# Changing a minibinder against a Morchella ricin B lectin domain-containing protein

The target is a ricin B lectin domain-containing protein from Morchella.

Target sequence: MSIAPGIVKIISVKHGGSLMNFLNERPLLSPPGMNANNNWHLIPNSESSYYISSFNPNGPTSDGPVMTIEPNRGQGTITEIVLRQIMDSDTQSWTMRAGPEGSHQICSVAVPYLCMGVGGPLPQGAPGMPVSAMHAEGGRSEMWWRFEYQARG

Starting binder: LSDELIEKIEELEEDLREKIKDLYHELYDLEEEIDEVYDKIQRRYKRGEDVDDLVEEFDELFKEYDDTFDRAWDYYVEFYEELQELLEEDEKSQ

The two are predicted to dock like this:
């Protein structure tokens, strides 16, 4: 396992923005410099996979819902990522594939050819761009992410 | 928030919405095309048939999809920069 557990910001290599928890419903990619709801807890759930849990250091419980693909939503090559309570399901488990210059693809255990990328349905009026599990073929640069580990104090 | 600030924010949101309206339609159409080509690839592959032309089409469509998102991202960044300037101007007028 090449990625240490911990609290991270998840940064798009291509766009420079970070993933944010939007209303406990879905991740969005926020513009660079935005520092709200953008902490995530990488929690190992096997020797090679993780939950990616929304983390709120100031809340009554620190860990929130986890990044999840739902098999019956957006069937095909682009599937929405949503936030759900942990259900002990491979749809909530992610592997990290090493890439150039310390970057990673973040790929679904349930559907291994789908990896995290900027894409999917654009909700009207949302404060950022949607993030989805997308077909990894083609080596697209929006599918590379960096983890910025946060000091707890 | 003052009524004047709220009105200016709503103008920025409407401007963003107008700039990305056609991009939304293009992304939707591209996603349908990508899924259709992917289904064709799977059917031919299952039958042991050549898929090279379809794989090339799939890659070209995804590149167009990604390029369209690049344009949408630029509009979102511009929107956030303008919003931040508007909020800073309002704060200074106190």
């Amino acid at each position: 396992m090449s990625i240490a557990p911990g609290i991270v910001k998840i940064i798009s290599v291509k766009h420079g923005g970070s993933l944010m928890n939007f209303l406990n419903e879905r991740p969005l990619l926020s513009p660079p410099g935005m520092n709200a709801n953008n902490n995530w807890h990488l929690i190992p759930n096997s020797e090679s996979s993780y939950y990616i849990s929304s983390f709120n250091p100031n809340g009554p419980t620190s860990d929130g819902p986890v990044m999840t693909i739902e098999p019956n939503r957006g069937q095909g090559t682009i599937t929405e990522i949503v936030l759900r309570q942990i259900m002990d399901s491979d749809t909530q488990s992610w592997t990290m594939r090493a890439g150039p210059e310390g970057s990673h693809q973040i790929c679904s255990v349930a559907v291994p050819y789908l990896c995290m990328g900027v894409g999917g349905p654009l909700p009207q009026g949302a404060p950022g761009m949607p993030v989805s599990a997308m077909h990894a073929e083609g080596g697209r640069s929006e599918m590379w992410w960096r983890f910025e580990y946060q000091a707890r104090g | 928030l003052s009524d004047e600030l709220i009105e200016k924010i709503e103008e920025l949101e409407e401007d963003l919405r107008e700039k990305i309206k056609d991009l939304y339609h293009e992304l939707y159409d591209l996603e349908e095309e990508i899924d259709e080509v992917y289904d064709k690839i799977q059917r031919r592959y299952k039958r042991g048939e050549d898929v090279d032309d379809l794989v090339e089409e799939f890659d070209e469509l995804f590149k167009e999809y990604d390029d369209t998102f690049d344009r949408a991202w630029d509009y979102y960044v511009e929107f956030y920069e303008e919003l931040q300037e508007l909020l800073e101007e309002d704060e200074k007028s106190q």

All structures and binding outcomes here were predicted by computation, not measured.

## Step 1: I34T, Y38H, F62D and F69L

Binder residues I34, Y38 and F62 rested against the target's T77, with Y38 also reaching H135 and F62 reaching I78 and M134. Binder F69 lay on target V118, G119, L122, M129 and P130.

The variant ranked lower than the starting design and was dropped. It could not be placed reliably on the target, perhaps because smaller or more polar side chains gave up too much nonpolar surface.

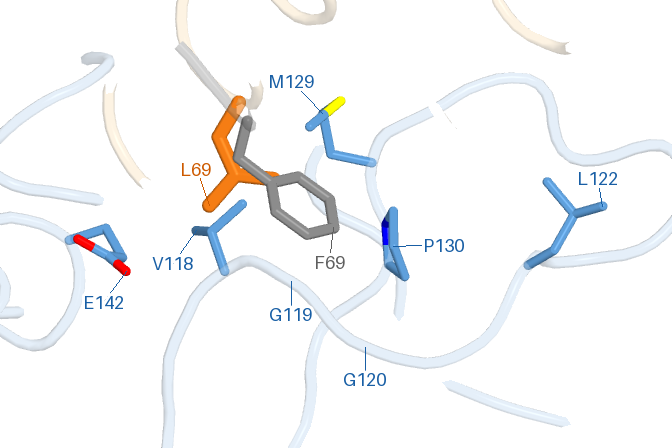
F69L near target V118, L122 and M129, with the old side chain gray, the new one orange and target residues blue. Each close-up shows one of several predicted models, with close polar atoms joined by dashes; only those that persist from model to model count as bonds in the text.

## Step 2: I34L

In the binder's first helix, I34 leaned on target T77. Replacing it with leucine ranked far lower, so the starting design stayed. No dependable binding arrangement emerged, leaving no contacts to explain why so mild a change cost so much.

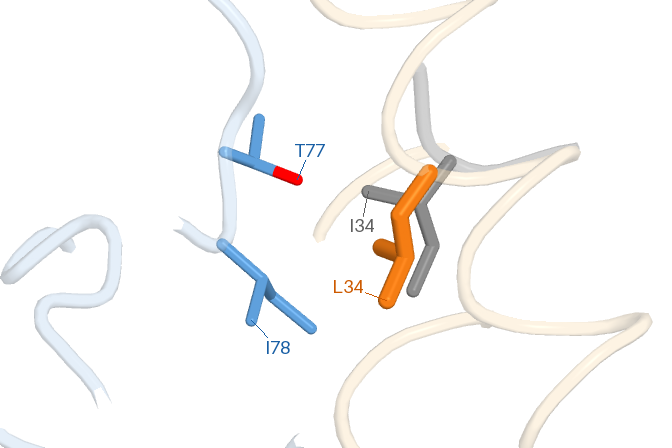
I34L beside target T77 and I78.

## Step 3: Y24R and L87K

Binder Y24, in the first helix, touched target L122, while L87, in the second, had no lasting target contact.

This pair ranked far higher and became the best design so far. R24 still lay against L122 and added hydrogen bonds to the target backbone at L122 and P123, although binder D35 lost its bond to the T77 backbone. K87 stayed clear of the target. Arginine plausibly suits this loop because its stem can cover a leucine while its tip reaches backbone carbonyls, but neither change was tested alone.

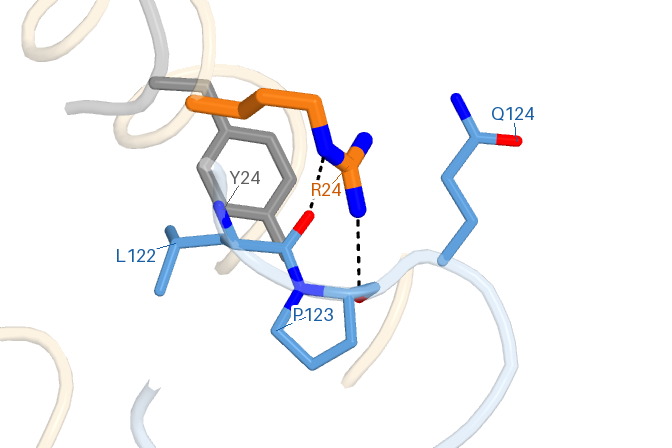
Y24R beside target L122, P123 and Q124.

## Step 4: R17E and F62W

Binder R17 had no persistent partner on the target, and F62 covered target T77, I78 and M134.

The ranking hardly moved, and neither change was kept. E17 met target Q124, and W62 extended to H135 and R140. Binder D35 regained its bond to the T77 backbone, but R24 lost its bond to target P123, so gains and losses may have cancelled.

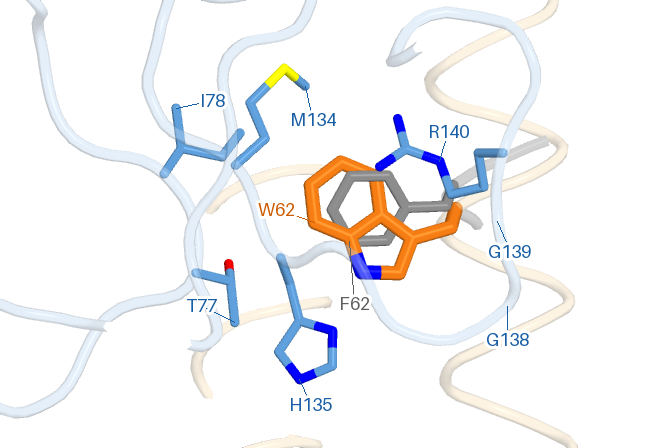
F62W among target T77, I78, M134, H135 and R140.

## Step 5: R17L, I34T, Y38T and A72L

On the binder, R17 was free of the target, I34 touched target T77, Y38 touched T77 and H135, and A72 touched M129.

The combination ranked far lower and was discarded, with no trustworthy model of the complex. The threonines may have weakened both the helix and its cover over T77, or L72 may have crowded the interface.

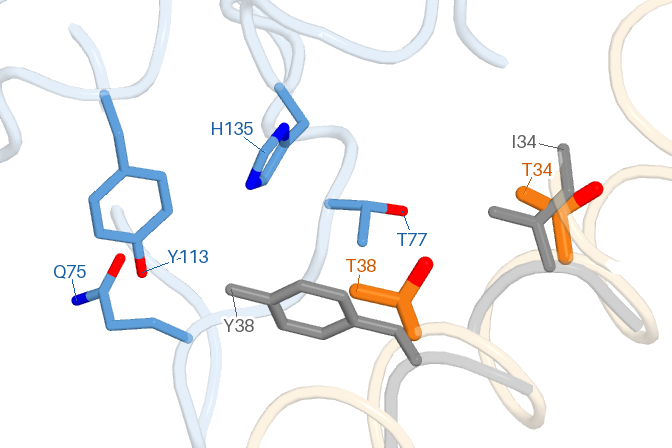
Y38T and I34T near target T77, Y113 and H135, with the variant laid onto the earlier design's pose.

## Step 6: Y38W and F62W

Binder Y38 contacted target T77 and H135, and F62 contacted T77, I78 and M134.

The double change ranked about level with the best design so far and was not adopted. W38 additionally reached target Y113, while W62 traded T77 for R140. Elsewhere, binder W73 gained a hydrogen bond to target H15 but left P32. The larger rings apparently fitted, without a net advantage here.

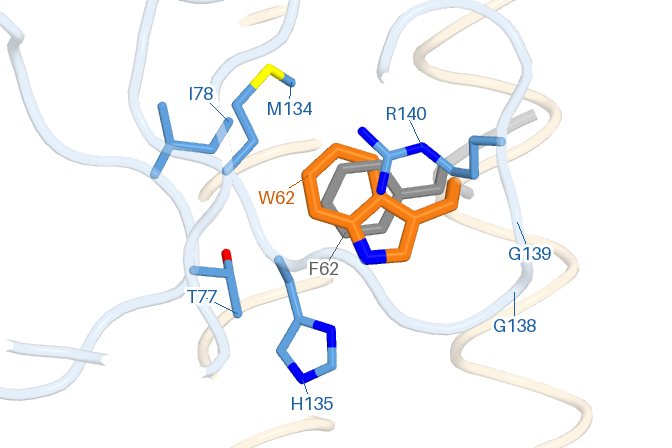
F62W near target I78, M134 and R140.

## Step 7: D59E and Y76F

Binder D59 only grazed target E137. Binder Y76 lay along target P127, G128 and M129 and formed a hydrogen bond to the G128 backbone.

The ranking was essentially unchanged, and both changes were set aside. E59 remained peripheral. F76 lost the hydrogen bond but kept the other contacts and added target P31, suggesting that the ring mattered more than its hydroxyl.

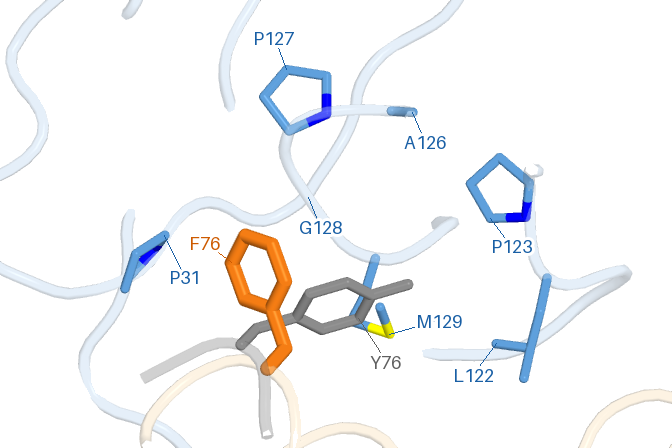
Y76F beside target P31, P127, G128 and M129.

## Step 8: L23F, F62I, W73Y and F79R

Binder L23 brushed target L122, F62 sat on the patch around I78 and M134, and F79 touched P127. Binder W73 spanned target H15, G17, L29 through P32, and M129.

These changes ranked far lower and were rejected. The binder's position became uncertain. Shrinking the broadly engaged side chains at 62 and 73 is a plausible cause, though the other changes could have contributed.

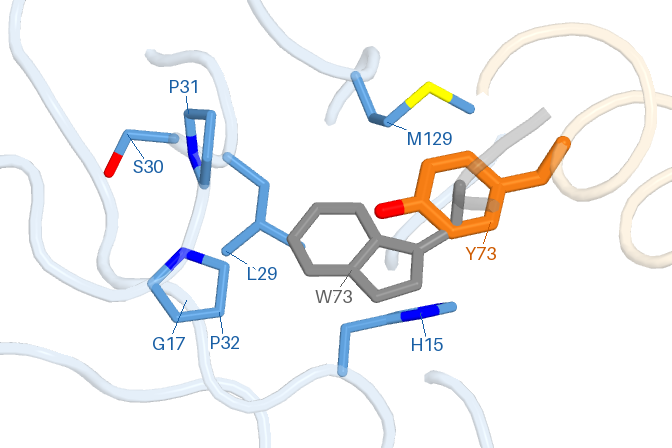
W73Y among target H15, L29, P31, P32 and M129.

## Step 9: R17E

Binder R17, in the first helix, still held no regular contact with the target. On its own, the change to glutamate ranked higher and was carried forward.

E17 only skimmed target Q124, and binder A72 shifted from target M129 to L122. These small differences do not readily explain the gain, which might instead reflect the reversed charge.

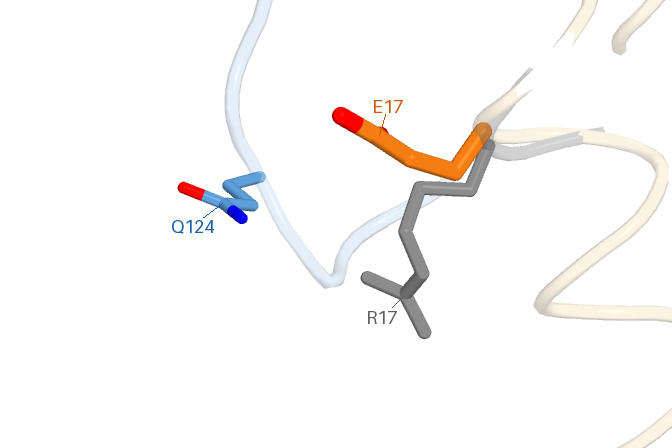
R17E near target Q124.

## Step 10: D35L and F69Y

Binder D35 formed a hydrogen bond with target T77, and F69 occupied the patch of V118, G119, L122, M129 and P130.

A lower ranking followed, so the step 9 design remained. L35 touched target Q75 but could not bond to T77. Y69 kept the old contacts and added a hydrogen bond to the target's G120 backbone. That bond may not have repaid the loss at T77, or the hydroxyl may have been awkward in a largely nonpolar site.

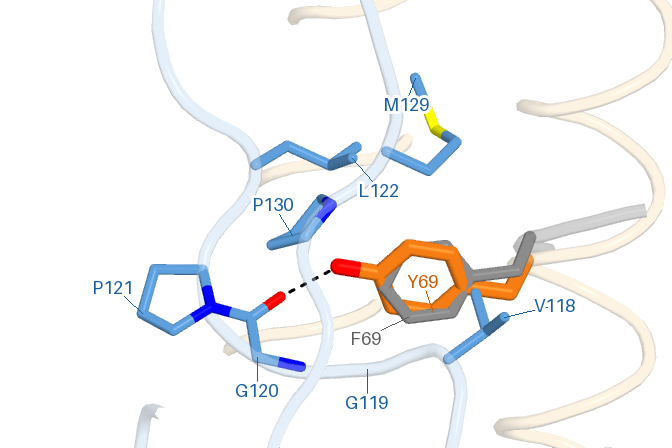
F69Y among target V118, G120, L122, M129 and P130.

## Step 11: Y76T

The ring of binder Y76, in the second helix, rested on target P127, G128 and M129. With threonine there, the design ranked lower and was not kept.

T76 made only glancing contact with target P31 and M129, and binder F79 came away from target P127. A short side chain probably could not cover this loop as an aromatic ring did.

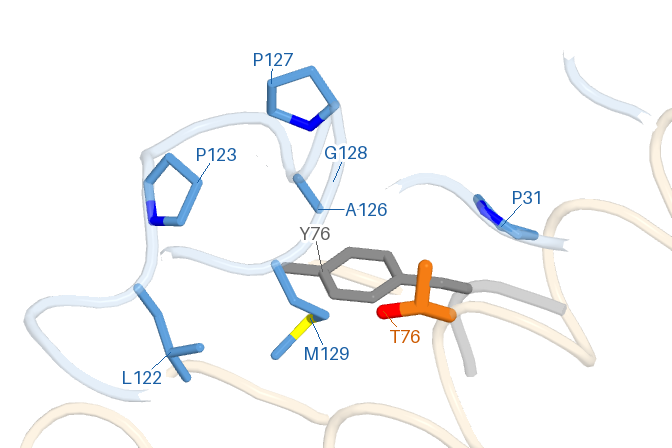
Y76T near target P31, P127, G128 and M129.

## Step 12: I20H, Y38W, F62W and F69M

Binder I20 lightly touched target L122, Y38 met T77 and H135, and F62 met T77, I78, M134 and R140. Binder F69 filled the patch around target V118, L122 and M129.

Together the changes ranked higher, giving a new best design so far. H20 settled against target L122, W38 added Y113, and W62 exchanged T77 for H135. M69 kept its patch except for M129, and binder E17 engaged target Q124 more fully.

The tryptophans had been neutral as a pair in step 6, so the gain may have come from H20, from flexible M69, or from the combination in a binder now carrying E17.

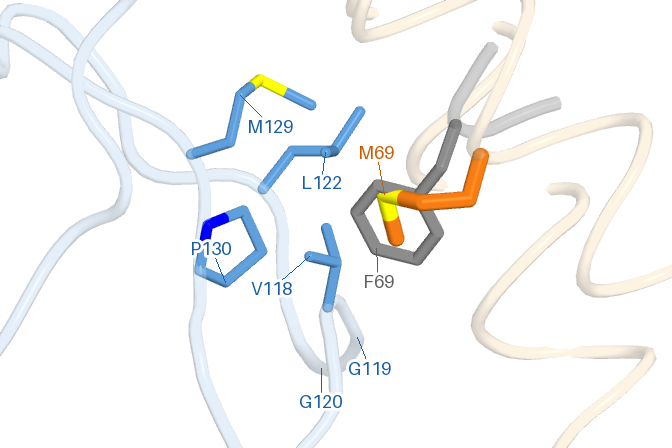
F69M among target V118, G119, L122 and P130.

## Step 13: E17L, L27Q, D35T and Y76E

Binder E17 touched target Q124, L27 touched L122, and D35 made hydrogen bonds to T77. Binder Y76 covered target P31 and P127 through M129, bonding to the backbone there.

This set ranked far lower and was abandoned. L17 and T35 scarcely reached their partners, Q27 traded L122 for a hydrogen bond to the target's G120 backbone, and E76 lost P31 and the bond to P127. Binder E31 and W62 also left target I78. The cost probably reflected loosening across the interface.

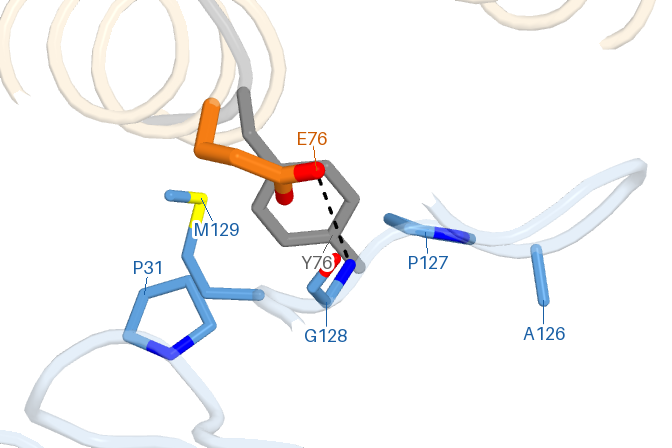
Y76E beside target P31, P127, G128 and M129.

## Step 14: I34L and V51D

Binder I34 sat against target T77, while V51, in the loop between the binder's helices, had no sustained target contact.

The variant ranked about the same and was not retained. L34 kept the T77 contact, binder W62 joined it, and D51 stayed off the target. Since I34L alone had ranked far lower in step 2, its effect apparently depended on the rest of the binder.

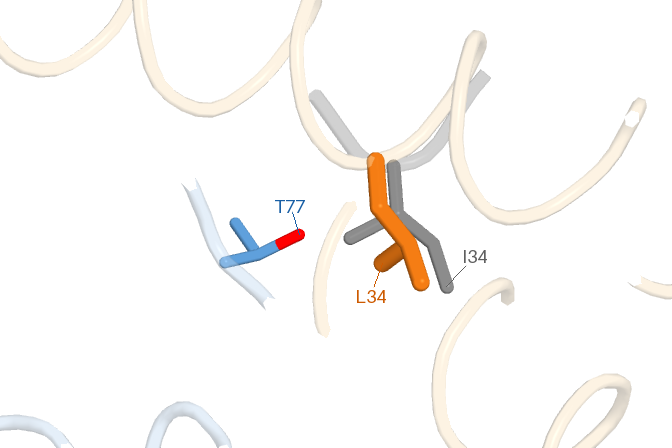
I34L beside target T77.

## Step 15: L23P and E49K

Binder L23 lay just within reach of target L122, and loop residue E49 had no settled target contact.

The pair ranked far lower and was left behind. Neither new residue engaged the target. Nearby, binder E17 lost target Q124, H20 lost L122, and R24 lost its bond to the L122 backbone. Proline lacks the backbone NH that a helix needs and likely distorted this stretch, although K49 was not tested separately.

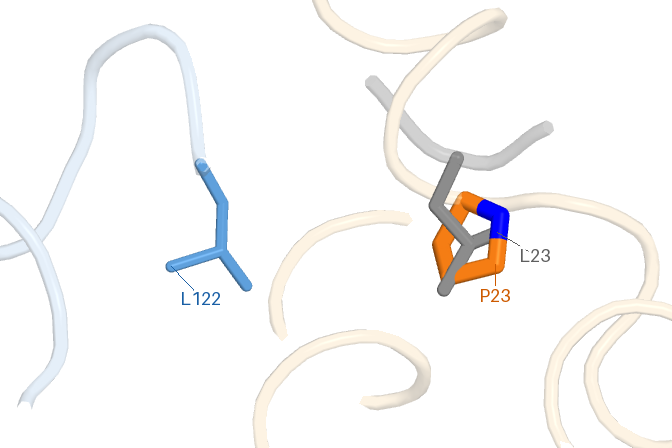
L23P near target L122.

## Step 16: F58E and Y76F

Binder F58 touched target T77, H135 and E137. Binder Y76 lay over target P31 and P127 through M129, with hydrogen bonds to the backbone.

The ranking held roughly steady, so the step 12 design stayed. E58 replaced the ring's contacts with a hydrogen bond to target H135, perhaps an even trade. F76 preserved its packing without the hydrogen bonds, again suggesting that the hydroxyl was dispensable.

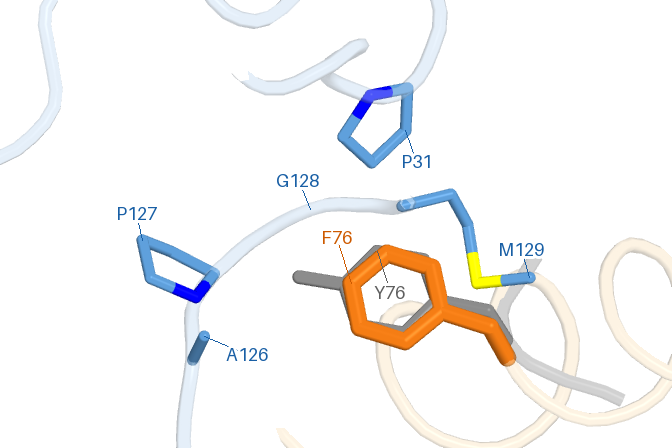
Y76F against target P31, P127, G128 and M129.

## The final design

The best design overall came from step 12 and carried R17E, I20H, Y24R, Y38W, F62W, F69M and L87K. It ranked far higher than the start, with a confidently predicted interface.

Final binder: LSDELIEKIEELEEDLEEKHKDLRHELYDLEEEIDEVWDKIQRRYKRGEDVDDLVEEFDELWKEYDDTMDRAWDYYVEFYEELQELKEEDEKSQ

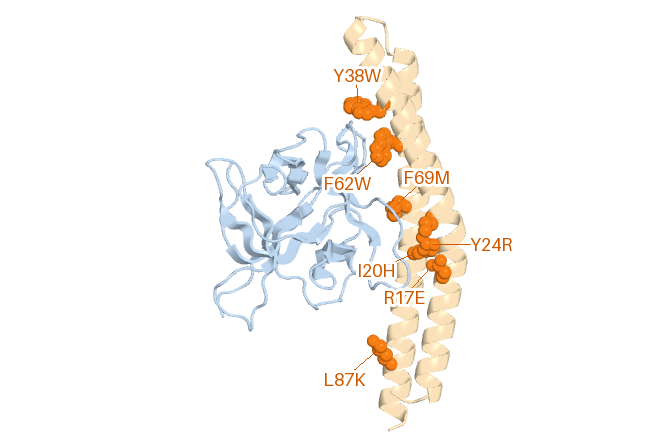
The final complex, with the target pale blue, the binder pale orange and side chains that differ from the start as orange spheres.

## What this target wants from a binder

Around target L122 and Q124, the predictions favor an unbroken first helix with E17, H20, R24 and L27. These combine cover for the leucine with hydrogen bonding to the loop backbone. Only the glutamate's benefit was shown in isolation.

Around target T77, I78, M134 and H135, they favor aromatic rings at binder positions 38 and 62, a hydrogen-bonding aspartate at 35, and isoleucine as the safer choice at 34. Binder position 58 tolerated glutamate.

Along the second helix, they favor methionine or phenylalanine at 69 against target V118 and L122, tryptophan at 73 against L29 through P32, and tyrosine or phenylalanine at 76 over P127 through M129. Binder Y65, on target I78 and M134, and the salt bridges from binder D66 and D70 to target R140 and K14 also supported the final model, but were never varied.

The predictions argue against losing the ring at binder position 76 and, less directly because changes came in groups, against proline within the first helix, removing D35, or shrinking several nonpolar interface residues at once.